Shaping a nanobody against the strand surface of a Gottesmanbacteria nuclease domain

The surface covered by the binder consisted mostly of β-strands, with a few adjoining loop residues, and it mixed aromatic and aliphatic side chains with lysines and arginines. It belonged to the Phage-Barnase-EndoU-ColicinE5/D-RelE like nuclease 3 domain-containing protein from Candidatus Gottesmanbacteria. The binder was a 115-residue nanobody. All structures and binding effects described here were predicted by computation, and none was measured.

Target sequence: MILKVDDYQKIPVILSKNTWYKKLLDPIFGHPEVKPFLPEIKETIINPQYIFRSIRDPRSKLFITVIKTEKFASYFLVVVIKYVKDDDSTTGYISTVMINRKLPKYSTKLWERKILT

Starting nanobody: QVQLQESGGGLVQAGGSLRLSCAASGSISDRDWLTWYRQAPGKQREWVATMVSNNQISYASSVEGRFTLSRDNAKNTVYLQMNSLKPEDTAVYYCNLLKVVDDYWGQGTQVTVSS

The predicted pose of the binder on its target:
């Protein structure tokens, strides 16, 4: 188990070794660029700047935060969490993580944390 | 299983106020996500506000300071107080209740703000 933390609403979220090493860090079909951002993945689950609905899976939500890189002002770290309900308990599983230049265009927003300037 | 019915829409002059209500046929839990969306003709559905708890409410920047989301758990009802209304607020307003993965929508209520 790579990561287990409670999300914004105290639902436990899990990142498995299989998802991390076999899917996300796959050099051809994965998102190996997310490797240095494991701390930011954790923070995005705890305190997201944005939450969107997934258009592909109603059980999934996109947790998003702004990250900064050396070459660019800002990028969006997108953590996709699939929620599974079992009797009276719910668990979230990280299904993918990616770094995007823009917020999702066609997904429906659920939450936005105000950033004061 | 849960049915939502919006009410309180109507025609109002710019600068006016309306309070929308969303009545649920079942109980609303403190962990339920309560969201208002709106859709103007020919536009995509726009997020307005979400309540996760009485202390965790988020508003779209276009409505912040003017709209207030609240709930009355005894009546299983969610409210959207809309003040300082603008013609740009004209839309059908939809109430949404999200119980983790179970998603419930109302049929919508029309709000028309005249100049």
């Amino acid at each position: 188990m790579i990561l287990k933390v409670d999300d914004y609403q105290k639902i436990p979220v899990i990142l498995s070794k299989n998802t991390w090493y076999k899917k996300l860090l796959d050099p051809i079909f994965g998102h190996p660029e997310v490797k240095p951002f494991l701390p930011e993945i954790k923070e995005t689950i705890i305190n997201p700047q944005y939450i969107f609905r997934s258009i592909r899976d109603p059980r999934s939500k996109l947790f998003i935060t702004v990250i900064k890189t050396e070459k660019f002002a800002s990028y969006f770290l997108v953590v996709v969490i699939k929620y599974v309900k079992d009797d009276d308990s719910t668990t979230g599983y990280i299904s993918t993580v990616m770094i995007n230049r823009k917020l999702p265009k066609y997904s429906t927003k659920l939450w936005e944390r105000k950033i004061l300037t | 299983q849960v049915q939502l019915q919006e009410s309180g829409g109507g025609l109002v002059q710019a600068g006016g106020s309306l309070r929308l209500s969303c009545a649920a046929s079942g109980s609303i839990s403190d962990r339920d996500w309560l969201t208002w969306y709106r859709q103007a003709p020919g536009k995509q559905r726009e997020w307005v506000a979400t309540m996760v708890s009485n202390n965790q409410i988020s508003y779209a920047s276009s409505v912040e300071g003017r709209f207030t989301l609240s709930r009355d758990n005894a009546k299983n009802t969610v409210y959207l107080q809309m003040n300082s209304l603008k013609p740009e607020d004209t839309a059908v307003y939809y109430c949404n209740l999200l119980k983790v993965v179970d998603d419930y929508w109302g049929q919508g209520t029309q709000v028309t703000v005249s100049s």

Residues were numbered sequentially along each chain, not by an antibody scheme. Each candidate was made by editing the current lead, the best nanobody up to that point, and was compared with it.

1. Asp103→Gln, in CDR3, ranked lower than the starting design. The aspartate had formed a salt bridge with target Arg53, whereas the neutral glutamine hydrogen-bonded to it and lay against it. Binder Tyr37 and Asn96 also lost their hydrogen bonds to that arginine, which probably left its charge poorly compensated.

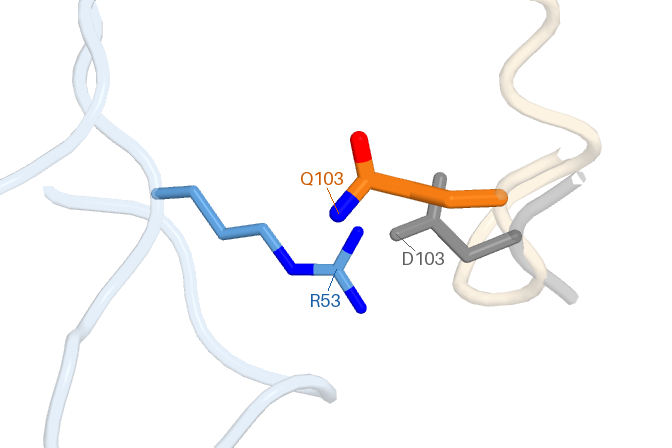
Asp103→Gln beside target Arg53, with the old side chain in gray, the new one in orange and the target in blue. The close-ups each come from a single predicted structure, whose polar contacts are dashed; some don't hold up in repeat predictions, and the text doesn't count them.

2. Gln56→Glu, in CDR2, was predicted to be helpful and gave the new lead. Glutamine had rested against target Tyr8; glutamate hydrogen-bonded to it and packed against target Trp111. Binder Val100 gained target Ile11, although some packing was lost elsewhere. A carboxylate is a good hydrogen-bond acceptor, which may explain the preference.

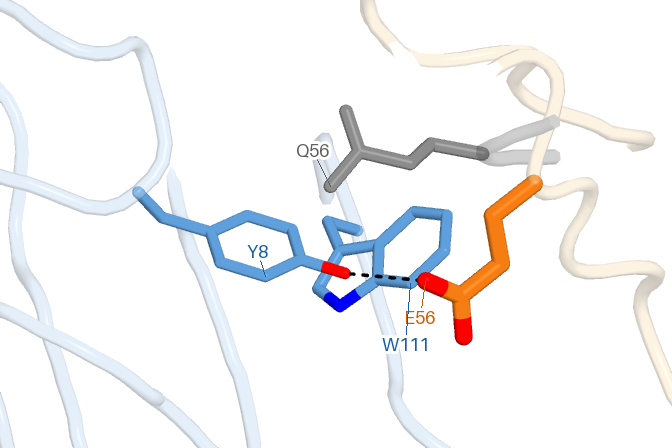
Gln56→Glu with target Tyr8 and Trp111.

3. Together, Trp33→Leu, Asn54→Phe and Asp103→Gln ranked far lower. In the current lead, Trp33 of CDR1 had covered target Tyr8, Gln9, Ile51 and Leu110, Asp103 had paired with target Arg53, and Asn54 had lacked a steady partner. The candidate could not be placed reliably on the target, so its new contacts were unknown.

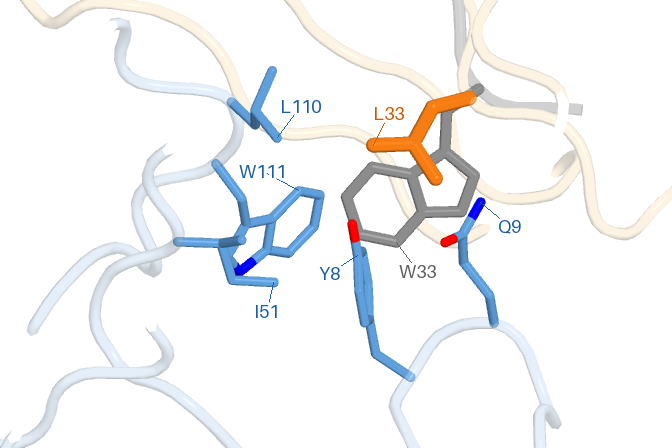
Trp33→Leu with target Tyr8, Gln9, Ile51, Leu110 and Trp111.

4. Trp33→Leu with Leu98→Asp was predicted to weaken binding greatly. Of the tryptophan's target partners, Leu33 kept only Gln9. In CDR3, Asp98 exchanged packing against target Leu110 for salt bridges with target Arg53 and Lys61, while binder Tyr37 and Asn96 lost their bonds to the arginine. The new charge pairs apparently could not offset these losses.

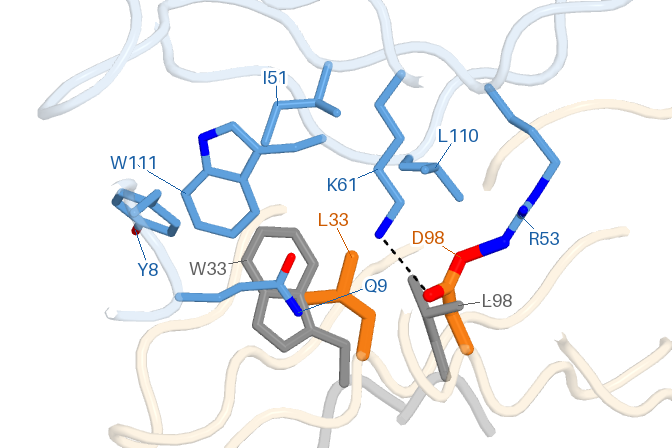
Trp33→Leu and Leu98→Asp with target Gln9, Arg53, Lys61 and Leu110.

5. Leu98→Asp, Val101→Ile and Asp103→Gln ranked higher, and all three were carried forward. Asp98 again bridged target Arg53 and Lys61, this time with binder Trp33 intact, and Gln103 hydrogen-bonded to the arginine. The larger Ile101 kept target Tyr83 and Lys85 and added Val84 and Thr90. Plausibly, the acid at 103 became dispensable once position 98 supplied one that reached both basic residues.

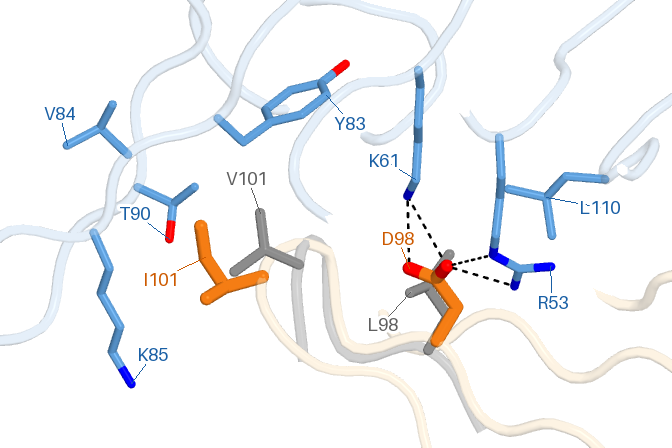
Val101→Ile and Leu98→Asp with target Arg53, Lys61, Tyr83, Val84, Lys85 and Thr90.

6. The candidate carrying Arg31→Tyr, Thr35→Asn and Ile101→Val ranked far lower. Arg31 had hydrogen-bonded to the backbone of target Lys10, but tyrosine found no lasting partner. Asn35 only grazed the target, Val101 gave up target Val84 and Thr90, and binder Trp33 lost target Ile51 and Trp111. The cost could not be assigned to one edit.

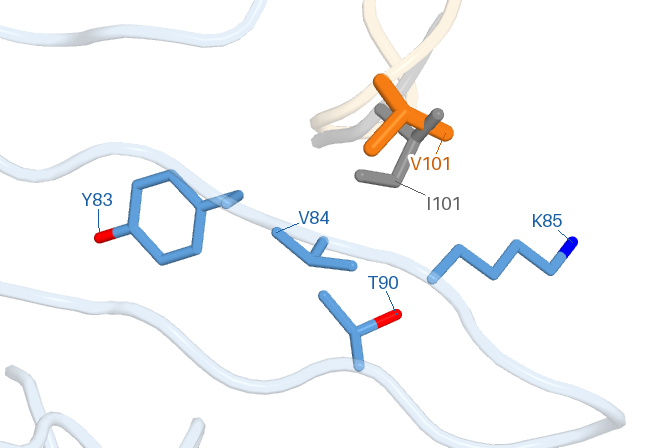
Ile101→Val with target Tyr83, Val84, Lys85 and Thr90.

7. Thr50→Pro, Glu56→Phe and Asp98→Trp were predicted to be very harmful in combination. No dependable binding arrangement emerged. Proline could not reproduce the hydrogen bond from Thr50 to the backbone of target Leu110, nor tryptophan the salt bridges of Asp98, so either may have mattered. Glu56 had made only light contact in this lead.

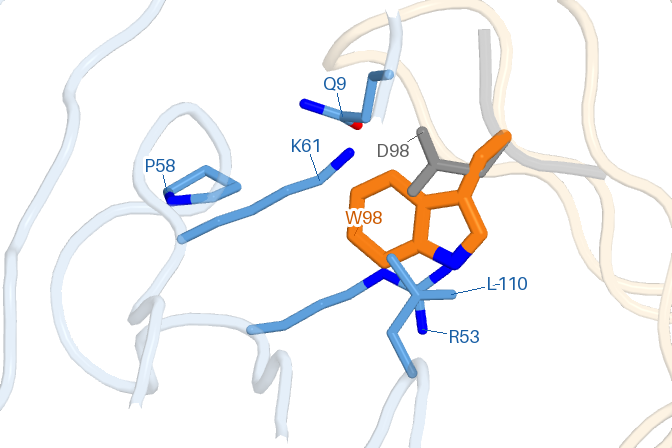
Asp98→Trp, laid onto the earlier design's pose, with target Gln9, Arg53, Lys61 and Leu110.

8. A far lower rank also followed Arg31→Asn, Ser58→Leu and Ile101→Leu. Ser58, in CDR2, had lain against target Trp111 and hydrogen-bonded to the backbone of target Glu112, a role for which leucine was probably too bulky and nonpolar. The modelled complex was too uncertain to show this, or the fate of the contacts made by Arg31 and Ile101.

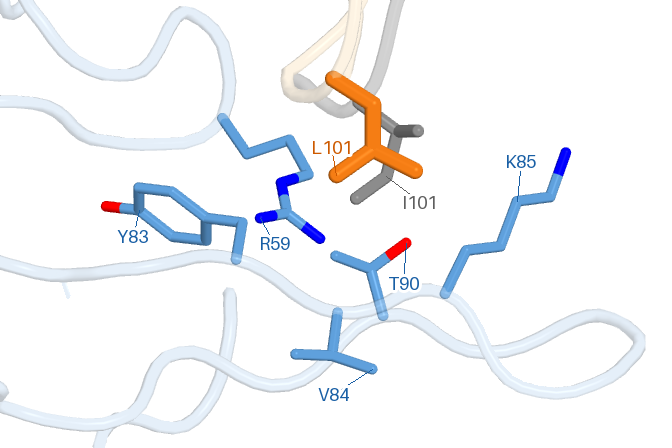
Ile101→Leu with target Arg59, Tyr83, Val84, Lys85 and Thr90.

9. Thr50→Leu, Ser58→Pro and Tyr59→Trp, all in CDR2, were predicted to weaken binding severely. Tyr59 had merely brushed target Lys114, but the other edits removed the hydroxyls that had bonded to the target backbone at Leu110 and Glu112. Loss of this hold on the strand was a likely cause, although no reliable structure was available to confirm it.

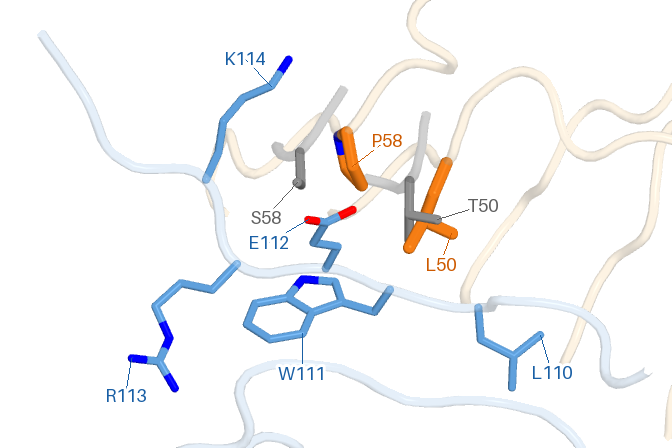
Ser58→Pro and Thr50→Leu with target residues Leu110 to Lys114.

10. Trp33→Tyr with Thr50→Met ranked far below the current lead. Tyrosine offered a smaller ring where tryptophan had spanned target Tyr8, Gln9, Ile51, Leu110 and Trp111, and methionine lacked threonine's hydroxyl. The candidate's position on the target was unresolved, as with the earlier replacements of Thr50, though each had come with other edits.

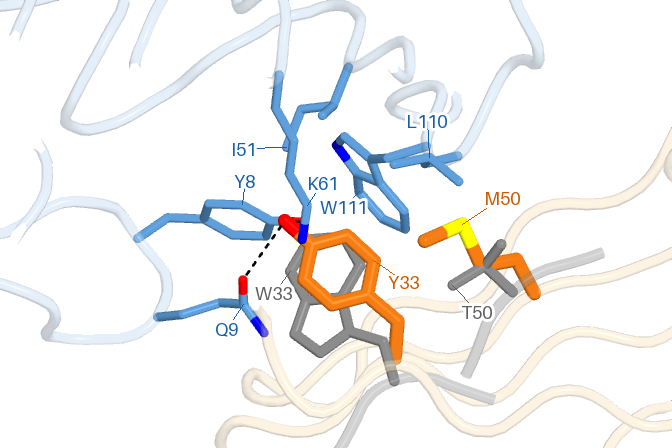
Trp33→Tyr and Thr50→Met with target Tyr8, Gln9, Ile51, Leu110 and Trp111.

11. Pairing Trp33→Leu with Tyr59→Ser was predicted to be harmful. Leu33 again reached only target Gln9, and Ser59 lost a marginal contact with target Lys114. The backbone of binder Arg31 gained a hydrogen bond to target Gln9, and binder Val52 met target Tyr8, but these seemingly did not replace the tryptophan's broad coverage.

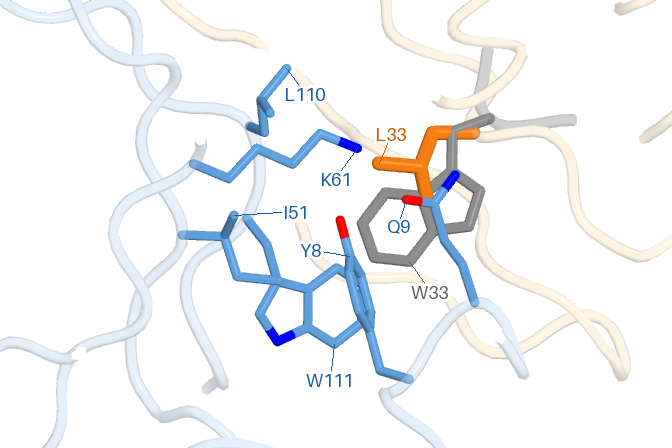
Trp33→Leu with target Tyr8, Gln9, Ile51, Lys61, Leu110 and Trp111.

12. Trp33→Leu with Val52→Gly was predicted to strengthen binding, and this candidate became the current lead. Leu33 packed against target Tyr8 as well as Gln9, while Gly52 only skimmed target Trp111, where valine had rested. Binder Arg31 gained packing and a backbone hydrogen bond with target Gln9, and binder Thr35 bonded to the backbone of target Leu110. Every Leu33 candidate that retained Val52 had ranked lower, so removing the valine side chain may have let CDR1 and CDR2 settle closer to the target. Gly52 was not tested alone.

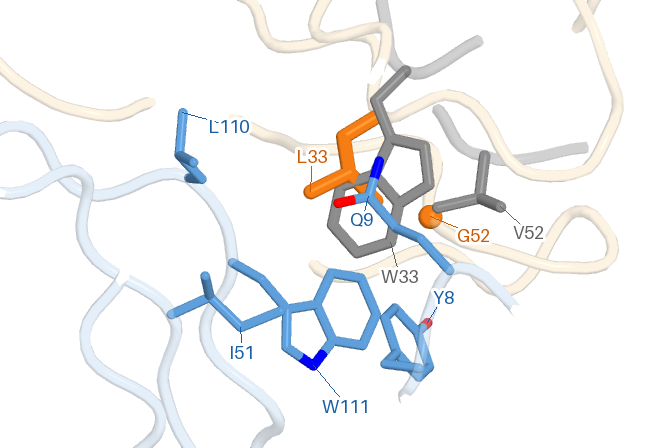
Trp33→Leu and Val52→Gly with target Tyr8, Gln9, Leu110 and Trp111.

13. Ile101→Ser was predicted to be harmless but no improvement, so isoleucine stayed. Serine gave up packing against target Tyr83 and Val84, kept Lys85 and hydrogen-bonded to Thr90, while binder Asp102 gained a salt bridge with target Lys85. Polar contacts thus appeared able to stand in for hydrophobic ones here.

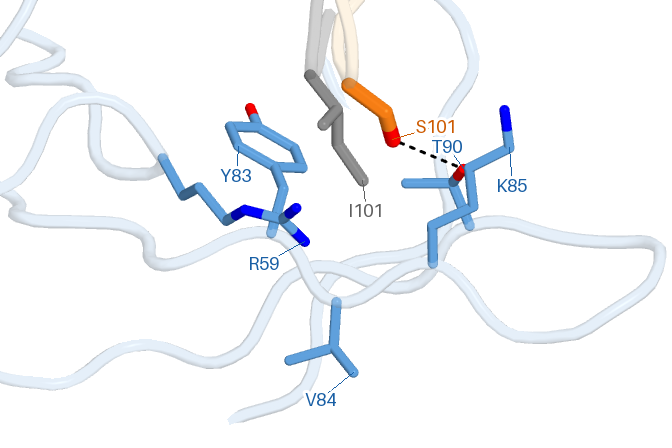
Ile101→Ser with target Tyr83, Val84, Lys85 and Thr90.

14. With Ile57→Lys, Asp98→Leu and Ile101→Val, the nanobody ranked lower. Position 57 remained peripheral, and Val101 met target Arg59 and Tyr83 but left Val84, Lys85 and Thr90. Leu98 packed against target Leu110 at the expense of the salt bridges to target Arg53 and Lys61, and binder Thr35 lost its bond to the target backbone. Given the tolerance at 101, the missing acid seemed the likeliest cause.

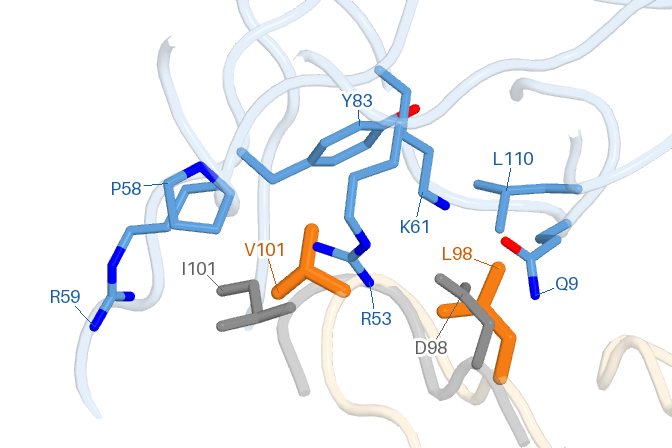
Ile101→Val and Asp98→Leu with target Arg53, Arg59, Lys61, Tyr83 and Leu110.

15. Weaker binding was predicted for Arg31→Pro, Asn96→Thr and Asp102→Gly. Pro31 kept the arginine's contacts with target Gln9, and binder positions 96 and 102 had no steady partner before or after. The contacts did not explain the result.

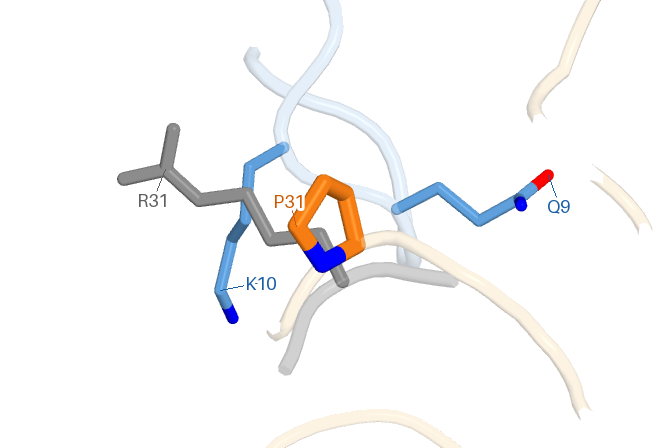
Arg31→Pro with target Gln9 and Lys10.

16. Leu33→Arg, Glu56→Leu and Ser58→Val ranked far lower. The candidate had no trustworthy placement, leaving only the old contacts as a guide. Glu56 had hydrogen-bonded to target Tyr8 and paired with target Arg113, and Ser58 had bonded to the backbone of target Glu112. Aliphatic side chains could do none of this, and Arg33 may have brought an unfavorable charge near a basic surface.

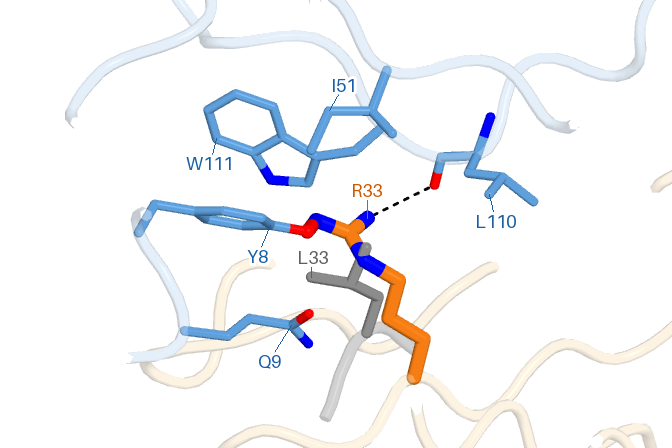
Leu33→Arg with target Tyr8, Gln9, Ile51, Leu110 and Trp111.

17. Ser53→Pro with Asp98→Leu was predicted to be harmful. Proline still lay against target Tyr8 but lost the serine's hydrogen bonds to it, consistent with having neither a hydroxyl nor a backbone NH. Leu98 again traded the salt bridges for contact with target Leu110, and binder Thr35 lost its hydrogen bond. Either edit could have contributed.

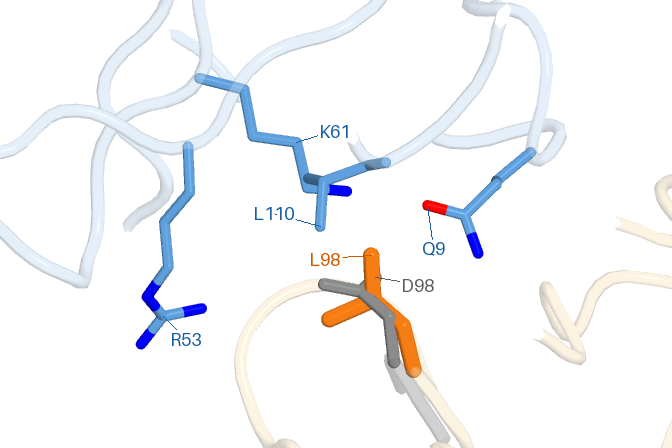
Asp98→Leu with target Gln9, Arg53, Lys61 and Leu110.

18. Leu33→Phe with Asp98→Leu ranked below the current lead. Phenylalanine extended the packing to target Ile51 and Leu110, and Leu98 also met the latter. The salt bridges to target Arg53 and Lys61 disappeared, however, as did hydrogen bonds from binder Thr35 and Ser61. The added hydrophobic contact was apparently worth less than these polar interactions.

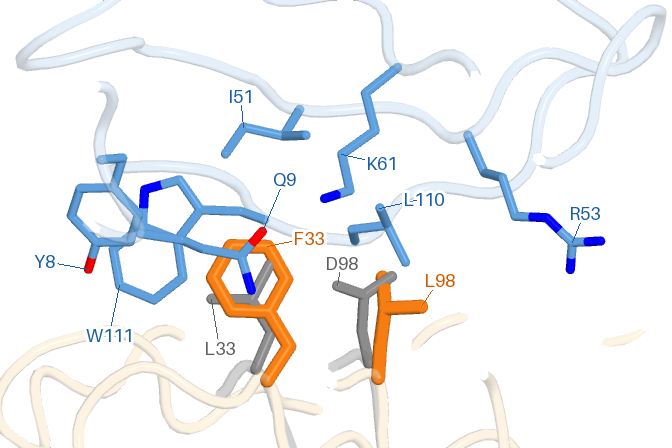
Leu33→Phe and Asp98→Leu with target Ile51, Arg53, Lys61 and Leu110.

The best design overall was candidate 12, which carried Trp33→Leu, Val52→Gly, Gln56→Glu, Leu98→Asp, Val101→Ile and Asp103→Gln. It ranked far higher than the starting nanobody, and its interface was predicted with confidence.

Final nanobody: QVQLQESGGGLVQAGGSLRLSCAASGSISDRDLLTWYRQAPGKQREWVATMGSNNEISYASSVEGRFTLSRDNAKNTVYLQMNSLKPEDTAVYYCNLDKVIDQYWGQGTQVTVSS

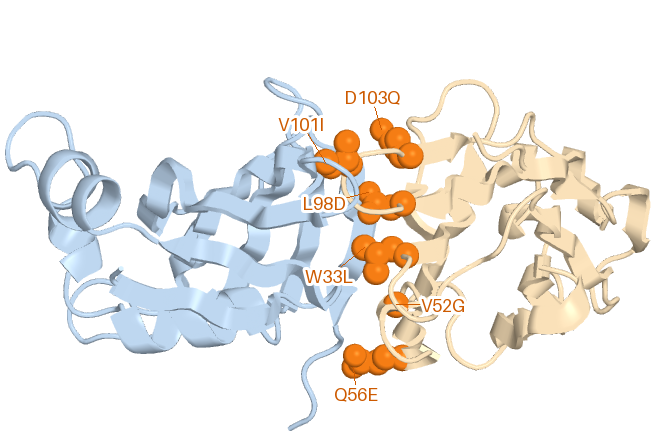
The final complex, with the target in pale blue, the binder in pale orange and the side chains that differ from the start as orange spheres.

The predictions favored acidic side chains placed to meet the target's basic and polar residues. Aspartate at binder position 98 engaged target Arg53, Lys61 and Gln9, and glutamate at 56, the only edit to improve the rank alone, engaged target Tyr8, Trp111 and Arg113. They also appeared to favor small hydroxyl residues at binder positions 35, 50, 53 and 58, which bonded to the target backbone, although these were only ever edited in combination. Framework Tyr37 and Trp47 lay along the target strand from Thr108 to Glu112.

Against target Tyr8 and Gln9, the favored arrangement was leucine at binder position 33 with glycine at 52; while valine occupied 52, designs with tryptophan at 33 fared better. Binder position 101 accepted either isoleucine or serine. The predictions argued against replacing the hydroxyl residues with proline or hydrophobic side chains, leaving target Arg53 without an acidic partner, and giving up the salt bridges of Asp98 for extra packing.